Engineer: The target is the inhibitor of trypsin and Hageman factor-like protein from Mesangiospermae: MRRDEGRCLGKNEWPEVVGMDGDEAVEKIERENHRVNAIVVPEGSLVPMNFKCTRVWVWVDKEGKVFRVPKIG

The starting design is an 86-residue minibinder: HEPELSDKEELAVMQTAKKLLERFKKLAEKAKSKDEAFKILIEIIKKHPKEMKDYIRVDPEQARMFFKEYISEDQVKQAMEFALSQ

Folding the sequences together gives this model.
């Protein structure tokens, strides 16, 4: 992973957690990048569209399983 | 010096706003004019001043993009200024 000046630091996406329980995904994400706060959001939620390097939305379906790749943003 | 909202607090603001925006959309789709839709939005803001103000402060551009589908640009400006003054 390359660092880019003015970009967010550390791991910035977690494709491997798709299908995982949302809470387990949050624990893995925050363990692998201590700069982020990962937040479970149900499918269809309205979220802020402003970009933040310290935030990861963890989108989950009705069964609580991650259905999108979580990314910093 | 205003306290910054946490990510969870901003999310809660957005979830509360979603309900009000869906109500506005349903009513505005039945409105016979932009003026009628504008009055509907003002009434929602009057009934839910904190919730609408918080939504507009958290993401003003999203709010503007949403409202302009139903009312004029001038009316969007007026409604957002009204909400922020509450």
């Amino acid at each position: 992973m390359r660092r880019d000046e003015g970009r967010c630091l550390g791991k910035n996406e977690w494709p491997e957690v798709v299908g995982m329980d949302g809470d387990e995904a949050v624990e893995k994400i925050e363990r692998e990048n201590h700069r982020v706060n990962a937040i479970v959001v149900p499918e269809g939620s309205l979220v802020p569209m402003n970009f933040k390097c310290t935030r990861v939305w963890v989108w989950v379906d009705k069964e609580g399983k991650v259905f999108r790749v979580p990314k910093i943003g | 010096h205003e306290p910054e909202l946490s990510d969870k607090e901003e999310l809660a603001v957005m979830q509360t706003a979603k309900k009000l925006l869906e109500r506005f959309k349903k009513l505005a789709e039945k409105a016979k004019s932009k003026d009628e839709a504008f009055k509907i939005l003002i009434e929602i803001i009057k009934k839910h001043p904190k919730e609408m103000k918080d939504y507009i402060r958290v993401d003003p551009e999203q709010a503007r993009m949403f409202f302009k589908e139903y009312i004029s640009e001038d009316q969007v400006k007026q409604a957002m200024e009204f909400a922020l003054s509450q």

Where do they meet?

Analyst: The binder's first helix lies across target strand residues Ile39, Val41, Arg55 and Trp57 and the loop from Gly44 to Lys52. Binder Val58, Asp59 and Gln62 also meet that loop. All structures and outcomes here are computed, so experiments might show something different.

Engineer: The first variant changes binder leucine 11 to isoleucine and glutamine 15 to leucine. What happens?

Analyst: Leu11 rests on target Val41, Val47 and Trp57, while Gln15 touches target Ser45 and hydrogen-bonds to the Leu46 backbone. Predicted binding is far weaker, with no reliable pose. Leucine cannot make that bond, and isoleucine's branching may fit poorly.

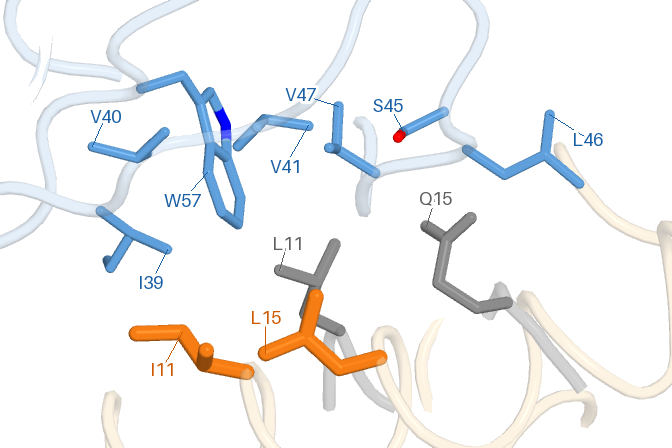
Leucine 11 to isoleucine and glutamine 15 to leucine near target Val41, Leu46 and Trp57, with old side chains gray, new ones orange and target residues blue. Each close-up shows one of several predicted models, with close polar atoms joined by dashes; the text counts only contacts that most of the models share.

Engineer: What about leucine 5 to arginine, aspartate 7 to tyrosine, methionine 14 to tyrosine and aspartate 59 to valine?

Analyst: Leu5 has no steady contact. Asp7 meets target Ile39, Lys52 and Arg55, Met14 covers target Leu46 through Pro48, and Asp59 bonds to the target's Met49 backbone. The predicted effect is strongly negative. No dependable pose emerges, perhaps because polar contacts vanish and the rings crowd the interface.

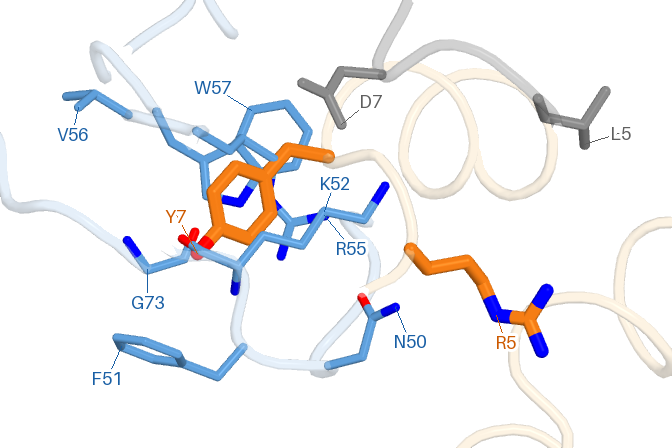
Aspartate 7 to tyrosine and leucine 5 to arginine, laid onto the earlier pose near target Lys52, Arg55 and Trp57.

Engineer: And lysine 18 to isoleucine with valine 58 to serine?

Analyst: Lys18 bonds to the target's Gly44 backbone and lies against Leu46, while Val58 touches target Pro48. The variant is far inferior by the score and cannot be placed with confidence. Losing either the hydrogen-bond donor or the nonpolar contact could be responsible.

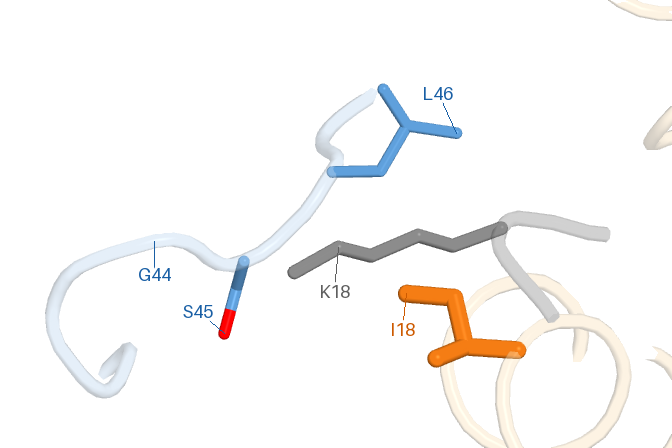
Lysine 18 to isoleucine beside target Gly44, Ser45 and Leu46.

Engineer: How do glutamate 10 to methionine and leucine 11 to phenylalanine fare?

Analyst: Glu10 forms salt bridges with target Lys52 and Arg55, and Leu11 occupies the hydrophobic patch by target Trp57. The pair is predicted to weaken binding. Met10 touches target Pro48, while Phe11 keeps the patch and adds target Ser45. That packing probably fails to repay the lost salt bridges.

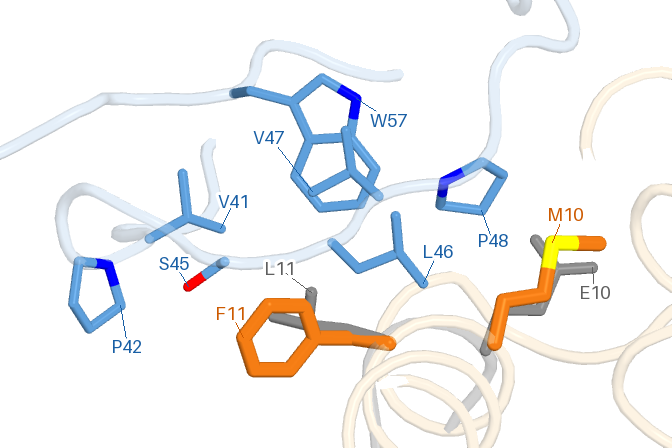
Leucine 11 to phenylalanine and glutamate 10 to methionine near target Val41, Pro48 and Trp57.

Engineer: What of leucine 11 to glutamate with glutamine 62 to phenylalanine?

Analyst: Leu11 covers that same patch, and Gln62 touches target Leu46 and Met49 while bonding to the Val47 backbone. Predicted binding is much weaker, and the pose is uncertain. Burying a charge among nonpolar groups is likely costly, and phenylalanine cannot replace the hydrogen bond.

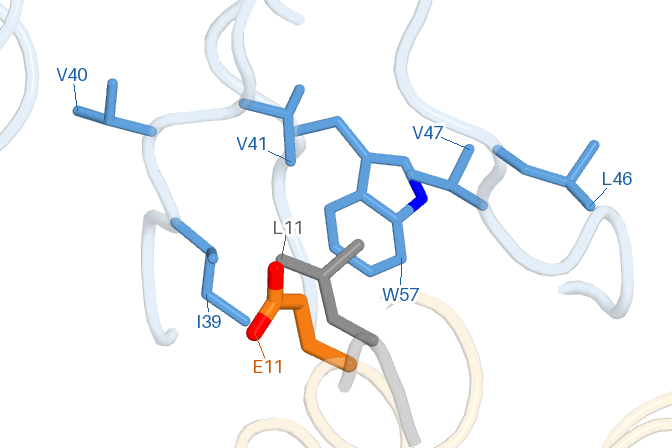
Leucine 11 to glutamate among target Val41, Val47 and Trp57.

Engineer: And glutamine 15 to asparagine with aspartate 59 to serine?

Analyst: The old residues bond to the target backbone at Leu46 and Met49, respectively. This variant is superior by the score and replaces the start as the working design. Asn15 keeps glutamine's contacts, Ser59 only grazes target Pro48 and Met49, and binder Gln62 picks up a bond to the Met49 backbone. The shorter amide may hold its bond with less loss of freedom, though neither edit is isolated.

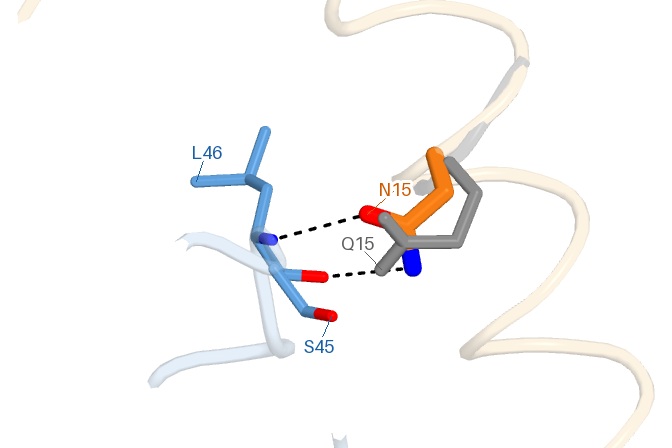
Glutamine 15 to asparagine beside target Ser45 and Leu46.

Engineer: From there, what about aspartate 7 to tyrosine, methionine 14 to lysine, lysine 18 to isoleucine and glutamine 62 to leucine?

Analyst: Asp7 pairs with target Lys52, and the others line the target loop from Gly44 to Met49. The predicted effect is negative, and the binder sits differently. Tyr7 reaches target Gly22, Asp23, Val40 and Gly64; Lys14 meets target Val40 and Pro42; Ile18 touches target Pro42 and Gly44; and Leu62 finds target Trp57. The replaced side chains probably help set the original orientation.

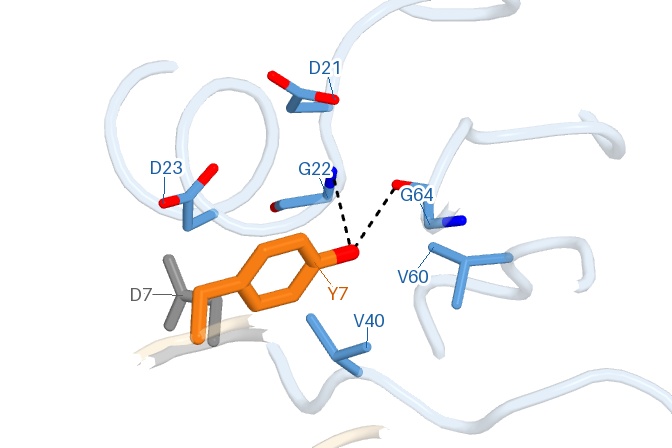
Aspartate 7 to tyrosine near target Gly22, Asp23, Val40 and Gly64, with the old binder laid onto the new pose.

Engineer: What follows from aspartate 7 to asparagine, glutamine 62 to histidine, methionine 65 to phenylalanine and glutamate 73 to aspartate?

Analyst: Asp7 has its salt bridge, Gln62 bonds to the target backbone at Val47 and Met49, and the other two lack steady contacts. The set is predicted to strengthen binding and joins the working design. Asn7 trades the salt bridge for a hydrogen bond to target Asn37, still touching Ile39 and Arg55. His62 and Phe65 both rest on target Met49, while Asp73 stays off the target.

Binder Ser59 now settles on target Pro48 and bonds to the Met49 backbone, and binder Asn15 gains packing with target Leu46. Aromatic rings often suit methionine's polarizable sulfur, which may contribute, but no single edit can take the credit.

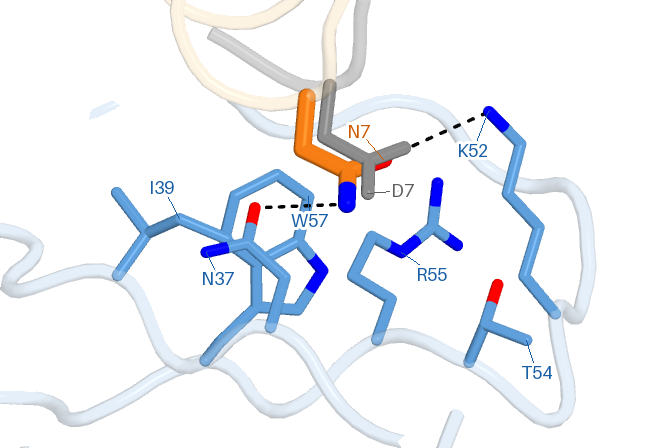
Aspartate 7 to asparagine near target Asn37, Ile39, Lys52 and Arg55.

Engineer: How about lysine 8 to tryptophan, leucine 11 to glutamine, asparagine 15 to glutamine and phenylalanine 65 to methionine?

Analyst: Lys8 brushes target Ile39, Leu11 sits on target Val41 and Trp57, Asn15 holds target Ser45 and Leu46, and Phe65 covers target Met49. Predicted binding is far weaker, without a trustworthy pose. A polar group on the hydrophobic patch is one plausible cause.

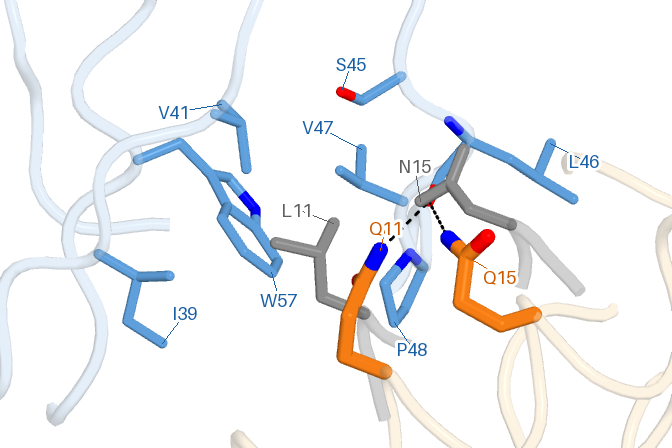
Leucine 11 to glutamine and asparagine 15 to glutamine near target Val41, Leu46 and Trp57.

Engineer: And lysine 32 to glycine with phenylalanine 67 to tyrosine?

Analyst: Neither old residue contacts the target steadily. Predicted binding is essentially unchanged, so the working design stays. The replacements also lack steady contacts, which probably explains the indifference.

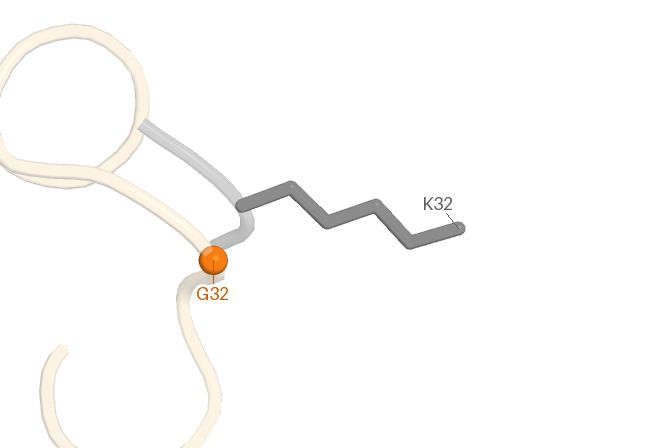
Lysine 32 to glycine, with no target residue close enough to draw.

Engineer: What about asparagine 7 to aspartate, glutamate 10 to glutamine, asparagine 15 to glutamine and serine 85 to lysine?

Analyst: Asn7 bonds to target Asn37, Glu10 pairs with target Lys52 and Arg55, Asn15 holds target Leu46, and Ser85 has no steady partner. The variant is inferior by the score. Asp7 regains target Lys52, but Gln10 only skims its neighbors. Gln15 keeps the backbone bond with less packing, Lys85 stays free, and binder Phe65 loses target Met49. Neutralizing Glu10 may be part of the cost.

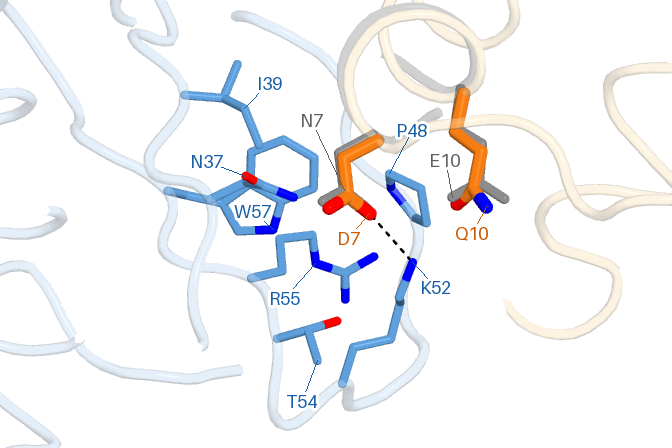
Asparagine 7 to aspartate and glutamate 10 to glutamine near target Asn37, Lys52 and Arg55.

Engineer: And asparagine 7 to aspartate, asparagine 15 to glutamine, histidine 62 to glutamine and phenylalanine 65 to methionine?

Analyst: The asparagines bond to target Asn37 and Leu46, and both rings lie on target Met49. The predicted effect is large and negative. Asp7 and Gln15 resume their earlier contacts, and Gln62 bonds to the target backbone at Val47 and Met49. Met65 hardly reaches target Met49, and binder Ser59 loses target Pro48, though binder Leu11 regains target Val47. Ring packing seems worth more here than the recovered bonds.

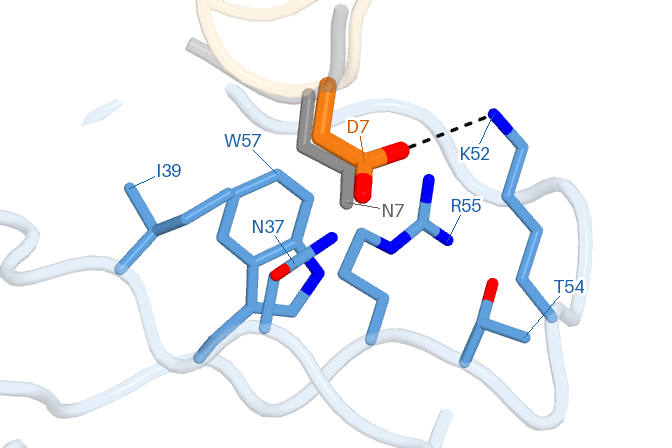
Asparagine 7 to aspartate beside target Asn37, Ile39 and Lys52.

Engineer: What comes of leucine 11 to tyrosine, lysine 18 to tryptophan, serine 59 to phenylalanine and histidine 62 to valine?

Analyst: Leu11 fills the hydrophobic patch, Lys18 and Ser59 bond to the target backbone at Gly44 and Met49, and His62 touches that methionine. These edits are predicted to weaken binding greatly, leaving no convincing pose. Three bulky rings may crowd the site while removing backbone bonds.

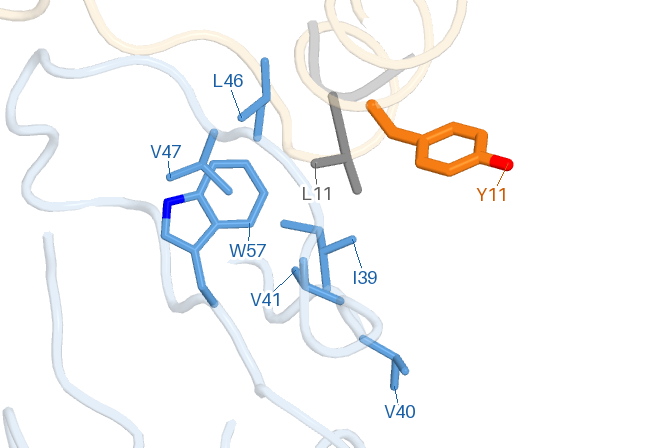
Leucine 11 to tyrosine, laid onto the earlier pose near target Val41, Val47 and Trp57.

Engineer: What about just asparagine 7 to aspartate and asparagine 15 to glutamine?

Analyst: Again, these start out bonded to target Asn37 and Leu46. Predicted binding is weaker. Asp7 swaps target Asn37 for Lys52, and Gln15 keeps its bond but loses packing on target Leu46, which binder His62 now touches. The asparagines appear useful as a pair. The larger drop when positions 62 and 65 also revert suggests that the rings contribute too.

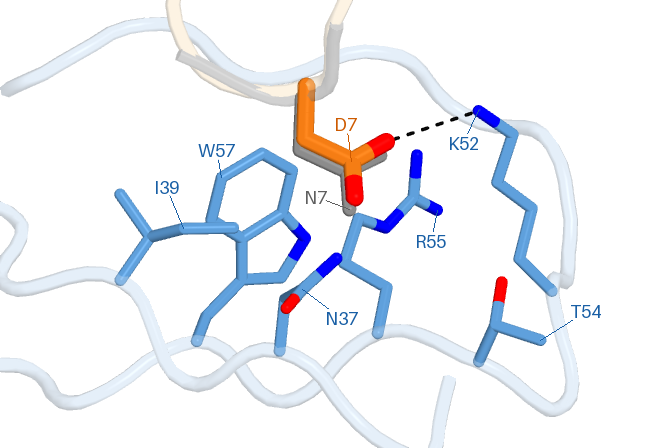
Asparagine 7 to aspartate among target Asn37, Lys52 and Arg55.

Engineer: And serine 59 to glutamate with histidine 62 to lysine?

Analyst: Ser59 meets target Pro48 and the Met49 backbone, and His62 leans on that methionine. By the score this variant is far inferior, and its placement is unreliable. Long, charged side chains probably suit this nonpolar stretch poorly.

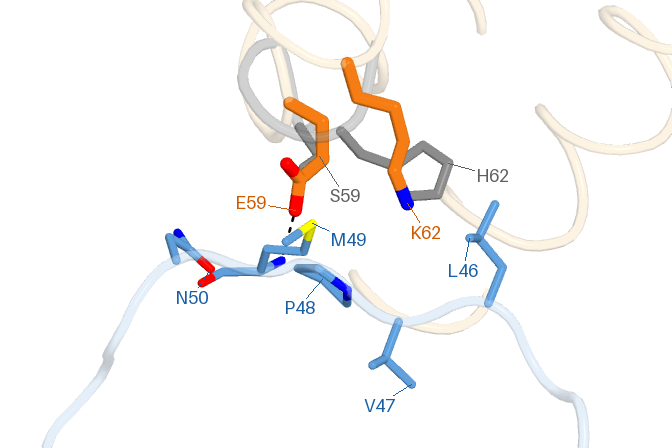
Serine 59 to glutamate and histidine 62 to lysine near target Pro48 and Met49.

Engineer: How do glutamate 10 to tryptophan, leucine 11 to tyrosine, asparagine 15 to glycine and serine 59 to valine fare?

Analyst: Glu10 supplies salt bridges, Leu11 covers target Val41 and Trp57, and Asn15 and Ser59 bond to the target loop's backbone. The predicted effect is sharply negative, with no credible pose. Lost polar contacts, added bulk and a helix loosened by glycine could all contribute.

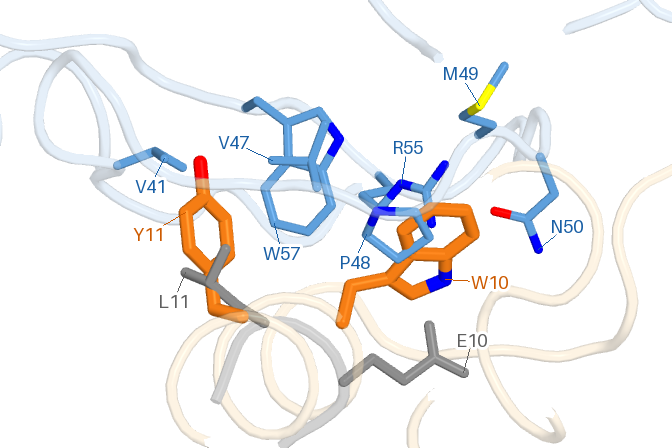
Leucine 11 to tyrosine and glutamate 10 to tryptophan, laid onto the earlier pose near target Val41, Arg55 and Trp57.

Engineer: What about glutamate 2 to leucine with lysine 19 to proline?

Analyst: Glu2 sits in a binder loop and Lys19 in the first helix, neither with a steady target contact. Predicted binding is stronger, and both edits enter the working design. Neither new residue engages the target, so the contacts do not explain the gain.

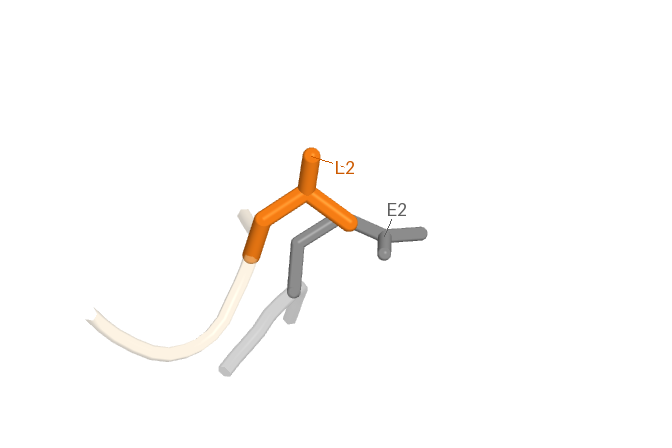
Glutamate 2 to leucine, with no target residue near enough to draw.

Engineer: Which design is best overall?

Analyst: That working design, which is far superior to the start by the score and has a confidently predicted interface. It carries Leu2, Asn7, Asn15, Pro19, Ser59, His62, Phe65 and Asp73: HLPELSNKEELAVMNTAKPLLERFKKLAEKAKSKDEAFKILIEIIKKHPKEMKDYIRVSPEHARFFFKEYISDDQVKQAMEFALSQ

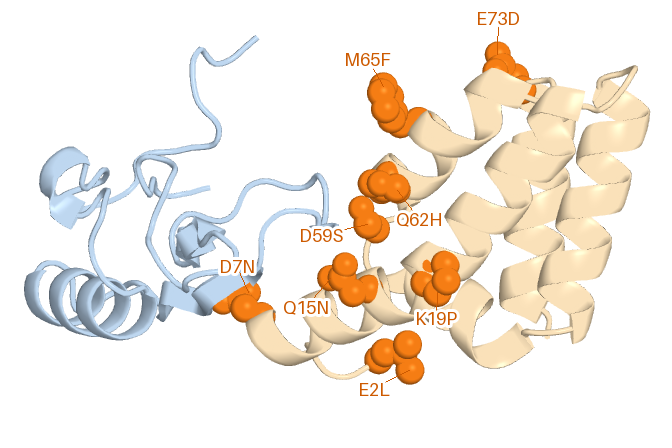
The whole final complex, with the target pale blue, the binder pale orange and side chains that differ from the start as orange spheres.

Engineer: What does this target want from a binder?

Analyst: Along the binder's first helix, the predictions favor an amide at 7 for target Asn37, an acid at 10 for target Lys52 and Arg55, and leucine at 11 for target Val41 and Trp57, with binder Lys8 against target Ile39. Binder Met14 supplies flexible nonpolar packing on the target loop, while Asn15 and Lys18 bond to that loop's backbone. Around target Pro48 and Met49, they favor valine at binder position 58, a small polar residue at 59 and rings at 62 and 65.

They disfavor polar or bulky replacements at 11, removing the charge at 10, large residues at 59, and giving up the backbone bonds at 15 and 18. Every variant combines edits, so each of these preferences remains an inference.